# Fitting a nanobody to the helices and strands of a glycosyl hydrolase family 31 protein

This site mixes nonpolar side chains, charges of both signs and exposed backbone across helices, strands and loops. A binder has to cover it while compensating the polar groups that lose their water. The target is a glycosyl hydrolase family 31 C-terminal domain-containing protein, and the binder is a nanobody. All structures and outcomes here are computed, and none has been measured.

Target sequence: MQFSIPPWLYDKEVVEIAQKFTELHESLVAPLLLELAGEVTDTGDPIIRPIWWISPRDAATHRIDSQFLIGDTLMVAPVLEMGKQERDVYLPAGKWRSYKGELFEKTPVLLTDYPVDLDEVAYFLWVS

Starting nanobody: EVQLLESGGGEVQPGGSLRLSCAASGFTGIILMESWYRQAPGKQREWVSVIDFDGYTRYAESVKGRFTISRDNAKNTLYLQMSSLRAEDTAVYYCTSVELHRYYGGYYPDYWGQGTLVTVKP

A model of the two together, with the target as the first chain:
């Protein structure tokens, strides 16, 4: 099911990555999408969001187009370059738990050359 | 109230084995992932292993091939089977978990146990 996405966020590559991510991580994503679908009818907020959505005053987030949010709390950081097994990951203010179970508390932070295995998509959960 | 209680720590000789357990209670949502961390004296906490809701496991490079994470859903218990133990494995081992909250815009509660000490004698 495709939800309302603002035209400036509608990038074929981002949509395809999000679809593959959802298929690979159904248990994580499906409950979140069900709740977000209800909210779209009430608020019009997009399901896939740029990372400045949660940190609009953090100027570093305004130029990042290779990371995105599903809702407010699930951040996805795919490796876009074929064959690469790392990428830089920006974590805005908050506590984040990586898909590997790593906890990042000292934020905002830029994780340089963050390792990501082939065929994985890195994601980060906002935790309390 | 969510509680995570580690057990199974102790003293062991190099090359030995231990199995750590983490009994979990009090969750009201779905457990998305369960992890082991460790902290050696004077060092920062270090991630060791994770098992996610779908059963996929990952390990820190320093423990691959020696440690195995598993879960017994009937007992609501997470395990870490440690073998070929080395002096550098000496640490307090922590069980952690992330819960899926059902509210949009909520957060993923992140819980930690008190730890269990593993000592590998030189």
């Amino acid at each position: 099911m495709q939800f309302s996405i603002p035209p400036w966020l509608y990038d074929k590559e981002v949509v395809e990555i999000a679809q593959k991510f959802t298929e690979l991580h159904e248990s994580l994503v499906a409950p979140l999408l069900l709740e977000l679908a209800g909210e779209v009818t009430d608020t019009g907020d997009p399901i896939i969001r740029p990372i400045w959505w949660i940190s609009p005053r953090d100027a570093a987030t305004h130029r990042i187009d290779s990371q995105f949010l599903i809702g407010d709390t699930l951040m996805v950081a795919p490796v876009l370059e074929m064959g690469k097994q790392e990428r830089d990951v920006y974590l805005p203010a908050g506590k984040w738990r990586s898909y590997k179970g790593e906890l990042f508390e000292k934020t905002p932070v830029l994780l340089t050359d963050y390792p990501v295995d082939l065929d994985e998509v890195a994601y980060f959960l906002w935790v309390s | 109230e969510v509680q995570l209680l580690e057990s199974g720590g102790g003293e062991v000789q190099p090359g030995g084995s231990l199995r750590l357990s983490c009994a979990a209670s009090g969750f009201t949502g779905i457990i998305l992932m369960e992890s082991w961390y460790r902290q050696a004296p004077g060092k920062q906490r270090e991630w060791v292993s994770v098992i996610d809701f779908d059963g996929y496991t990952r390990y820190a490079e320093s423990v691959k091939g020696r440690f195995t994470i598993s879960r017994d859903n009937a007992k609501n218990t997470l395990y870490l089977q440690m073998s070929s133990l080395r002096a550098e494995d000496t640490a307090v081992y922590y069980c952690t978990s992330v819960e899926l909250h059902r509210y949009y815009g909520g957060y993923y509660p992140d819980y930690w146990g008190q730890g269990t000490l593993v000592t590998v004698k030189p």

Numbering runs sequentially along each chain, without an antibody scheme, and residues belong to the nanobody unless labelled as the target's. Each step makes a change to the incumbent, the best design so far, and is compared with it.

## CDR2 and the target's loops

R58L, in CDR2, scores below the starting design, which remains the incumbent. The arginine forms a salt bridge with target E120, lies against target Y99 and K100, and hydrogen-bonds to the backbone of target Y99. The leucine variant cannot be placed reliably. Its side chain can make neither polar interaction, which probably accounts for the loss.

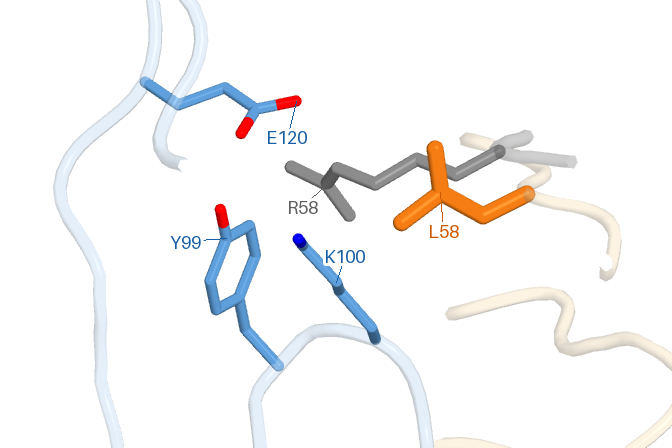
R58L beside target Y99, K100 and E120, with the old side chain gray, the new one orange and target residues blue. Throughout, dashed lines are the polar contacts of just the one model drawn; the text counts only contacts that most of the models share.

## Facing a helix and a strand

With L32E, in CDR1, predicted binding is far weaker, and the change is dropped. The leucine rests against target L28 in a helix, whereas the variant has no dependable pose. A carboxylate here would probably shed water with only hydrocarbon offered in return.

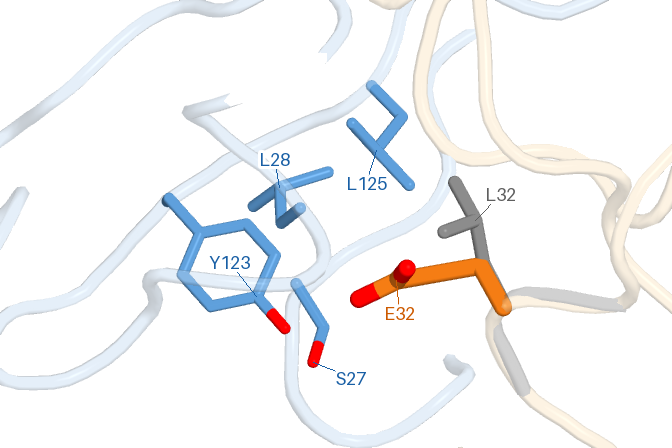
L32E, laid onto the earlier design's pose, with target S27, L28, Y123 and L125.

V98E, in CDR3, comes out far behind in the prediction, so valine stays. It sits against target R97 on a strand. Glutamate might seem a natural partner for arginine, but no reliable complex emerges. The position may need a compact nonpolar group against the arginine's long side chain.

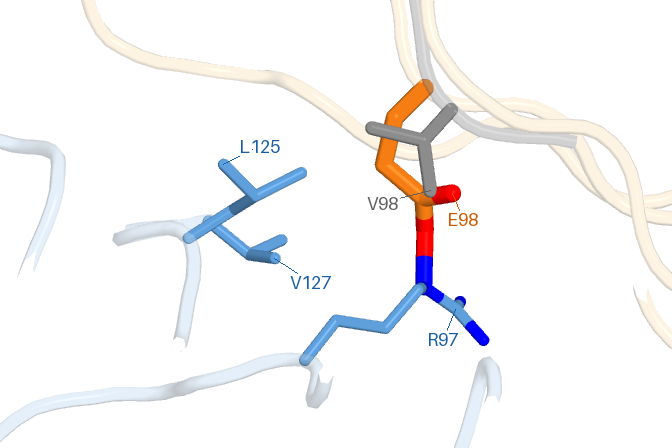
V98E with target R97, L125 and V127.

## The middle of CDR3

Y104F is predicted to be neutral and is not kept. Tyrosine has no persistent target contact, while phenylalanine, lacking the hydroxyl, meets target E35 and E39. New contact does not always bring a predicted gain.

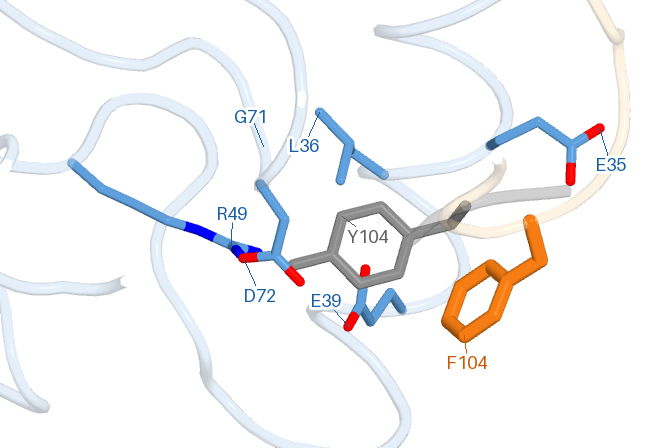
Y104F among target residues including E35, L36 and E39.

R102K scores level with the incumbent, which stands. Both side chains are positive and only graze target E35, so the interface changes little.

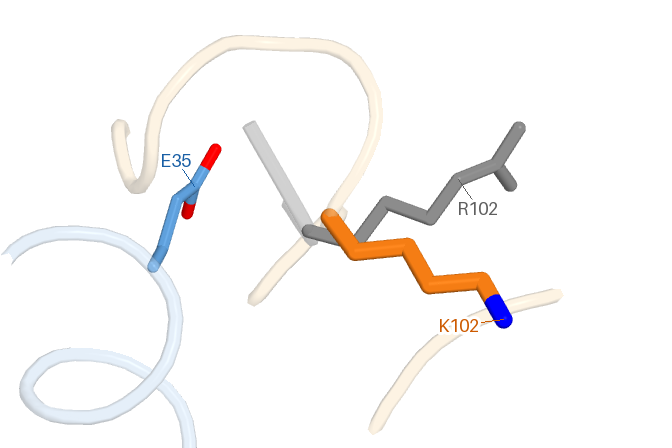
R102K near target E35.

## Small residues in CDR1 and CDR3

S35R, in CDR1, is predicted to weaken binding greatly and is discarded. Serine sits just within reach of target R97 and G101, and the variant's placement is uncertain. Crowding and repulsion from target R97 are both plausible causes, which this step cannot separate.

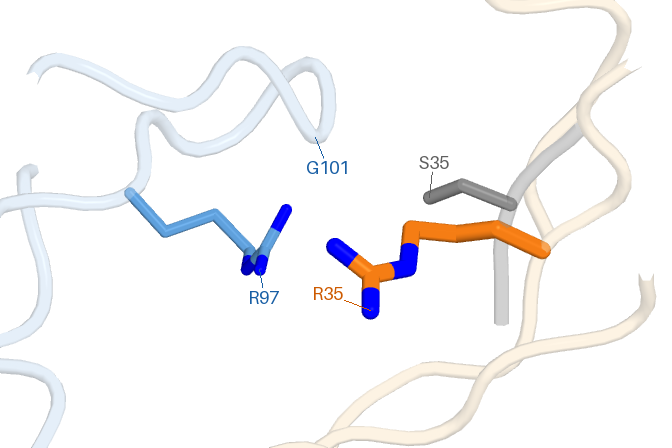
S35R beside target R97 and G101.

G105N, in CDR3, scores far below the incumbent, so glycine remains. It has no lasting target contact and the variant has no trustworthy pose, leaving the result unexplained by contacts. The loop may need a backbone shape or tight clearance that suits glycine.

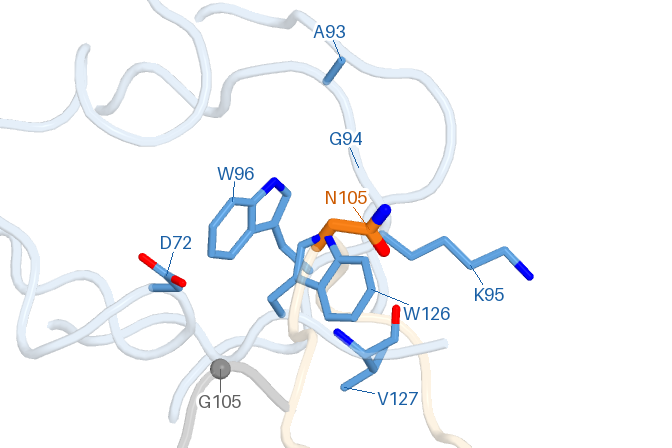
G105N, laid onto the earlier design's pose, with target residues including D72, K95 and W126.

## Around the target's terminal strand

Y108L, in CDR3, scores above the starting design and becomes the incumbent. Tyrosine contacts target T73 and L125 and hydrogen-bonds to the former. Leucine gives up that bond but retains both contacts and the backbone pairing with target W126, and its backbone now bonds to target S128 as well. Elsewhere, I30 meets target P31 and V98 reaches target V127. The smaller side chain may let the nanobody settle closer along the strand.

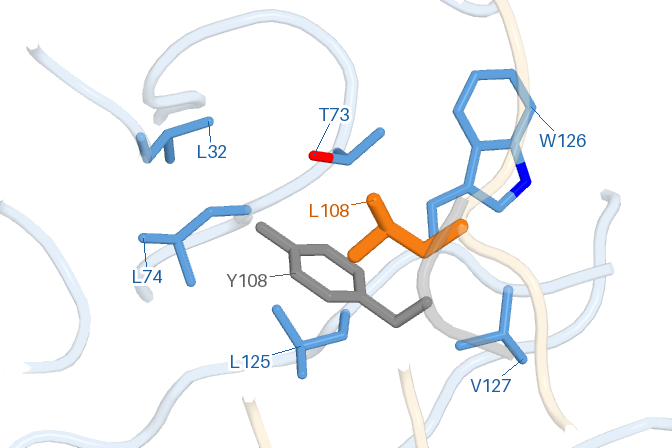
Y108L with target residues including T73, L125, W126 and V127.

M33R, in CDR1, is predicted to be strongly deleterious and is not carried forward. Methionine nestles against target Y99, Y123 and L125, while the arginine variant finds no convincing pose. This aromatic and aliphatic patch probably accepts a flexible nonpolar chain much more readily than a buried charge.

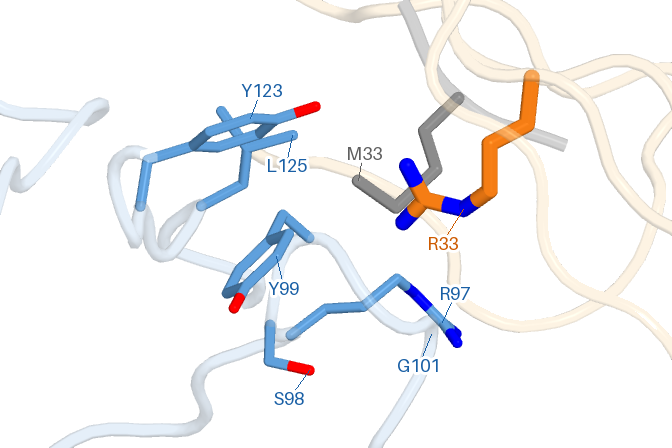
M33R among target residues including R97, Y99, Y123 and L125.

## CDR2 beside target E120

R58K leaves predicted binding about the same, and the incumbent keeps arginine. Lysine preserves the salt bridge to target E120 and the contact with target K100, loses target Y99, and adds a bridge to target D117. Meanwhile, Y56 gains a hydrogen bond to target E120, and the L108 backbone loses one to target S128. Read alongside R58L, this suggests that positive charge matters more here than arginine's particular shape.

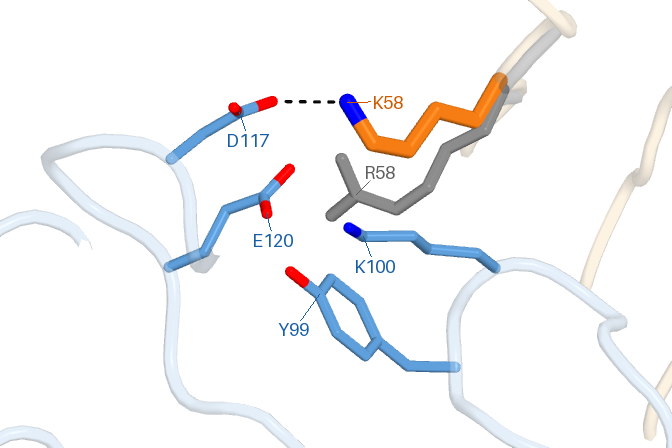
R58K with target Y99, K100, D117 and E120.

## CDR3 at the end of the target chain

P109D comes out ahead in the prediction and joins Y108L in the incumbent. Proline only brushes target S128, whereas aspartate hydrogen-bonds to it. L100 also gains contact with target E35, while Y107 draws away from target W126, V127 and S128. The benefit could come from the new bond, from releasing proline's backbone constraint, or from both.

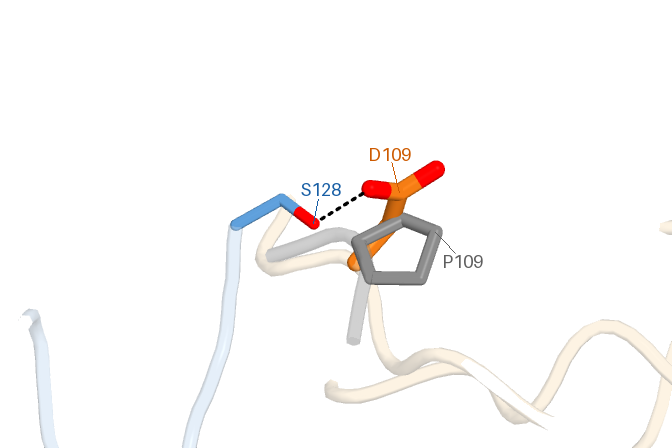
P109D beside target S128.

## CDR2 on the helix

F53I is predicted to strengthen binding and is added to the incumbent. Phenylalanine lies against target S27, and isoleucine extends that contact to target L28. Around it, M33 gains contact with target Y123, D52 hydrogen-bonds to that same tyrosine, and D54 meets target H25. A smaller, branched side chain seems to fit the helix better and let its neighbours approach.

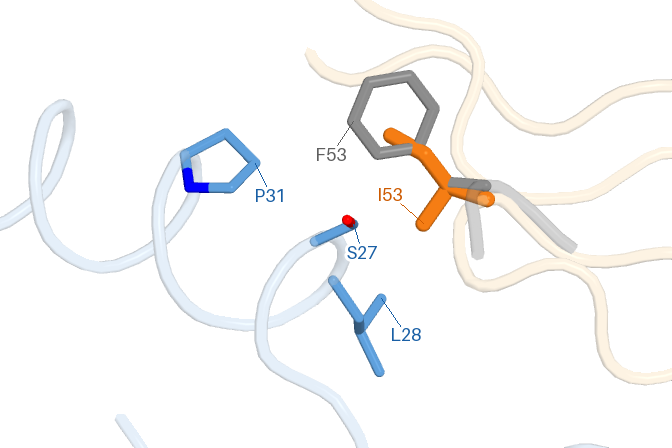
F53I with target S27, L28 and P31.

## Along CDR3 to its base

Y103D makes no appreciable difference to the prediction, so tyrosine stays. Either residue only skims target E35, and the variant loses the hydrogen bond from Y37 to the backbone of target G101. Tolerance of an acid near a glutamate suggests that this position stays largely in water.

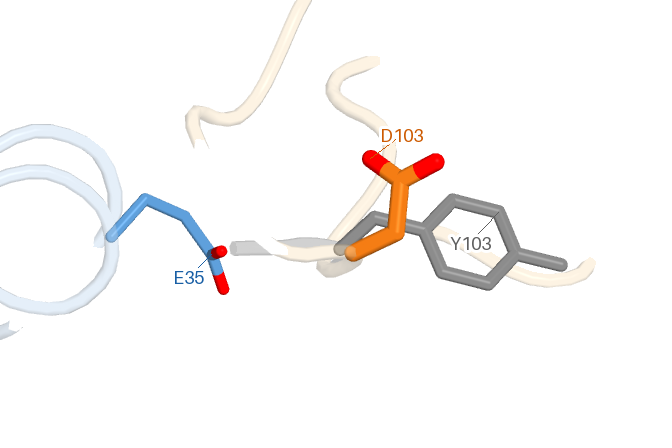
Y103D near target E35.

Y107W scores about even with the incumbent and is set aside. By now the tyrosine makes only glancing contact with target S128, and the larger tryptophan ring does no more.

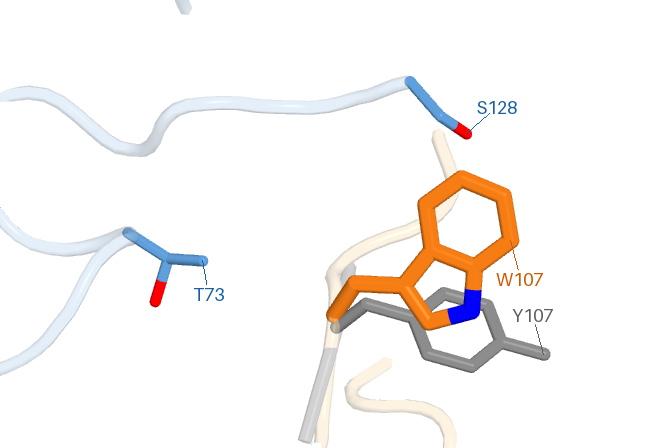
Y107W with target T73 and S128.

For T96W, predicted binding is much weaker, and threonine is retained. It both touches and hydrogen-bonds to target R97, while tryptophan keeps only the contact. Y37 gains a bond to target R97 but loses its bond to the backbone of target L103. W47 parts from target E102, and V98 from target R97. The bulky ring appears to disturb the surrounding interface.

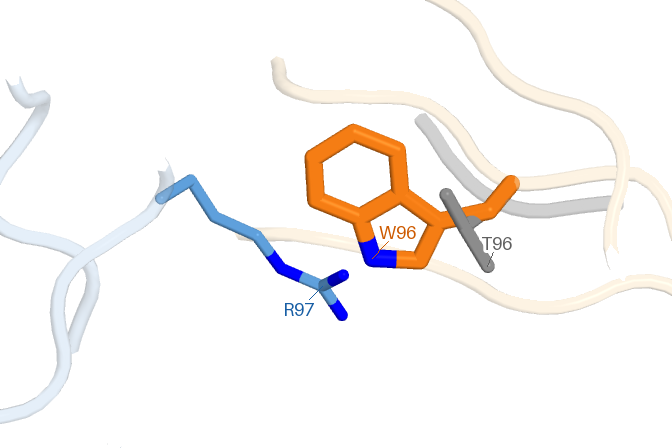
T96W beside target R97.

## The whole interface

The best design overall carries F53I, Y108L and P109D, and its predicted binding is far stronger than that of the starting nanobody.

Final nanobody: EVQLLESGGGEVQPGGSLRLSCAASGFTGIILMESWYRQAPGKQREWVSVIDIDGYTRYAESVKGRFTISRDNAKNTLYLQMSSLRAEDTAVYYCTSVELHRYYGGYLDDYWGQGTLVTVKP

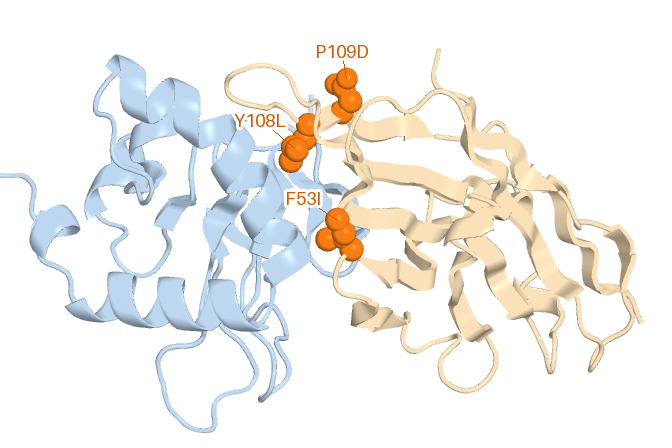
The final complex, with the target pale blue, the binder pale orange and side chains that differ from the start as orange spheres.

The predictions favor moderately sized nonpolar side chains at the core: L32 and I53 against target L28, M33 against target Y99 and Y123, V98 beside target R97, and L108 along the terminal strand. Around these they favor a small polar residue at 96, arginine or lysine at 58 facing target E120, and aspartate over proline at 109. In the model, framework Y37 and W47 and CDR2 D54 also bond to target backbone, and D110 pairs with target K95 and R97, although no step tests these positions.

Positions 102, 103, 104 and 107 tolerate the changes tried. The predictions disfavor glutamate at 32 or 98, arginine at 33 or 35, a bulky ring at 96, loss of the charge at 58, and asparagine in place of G105.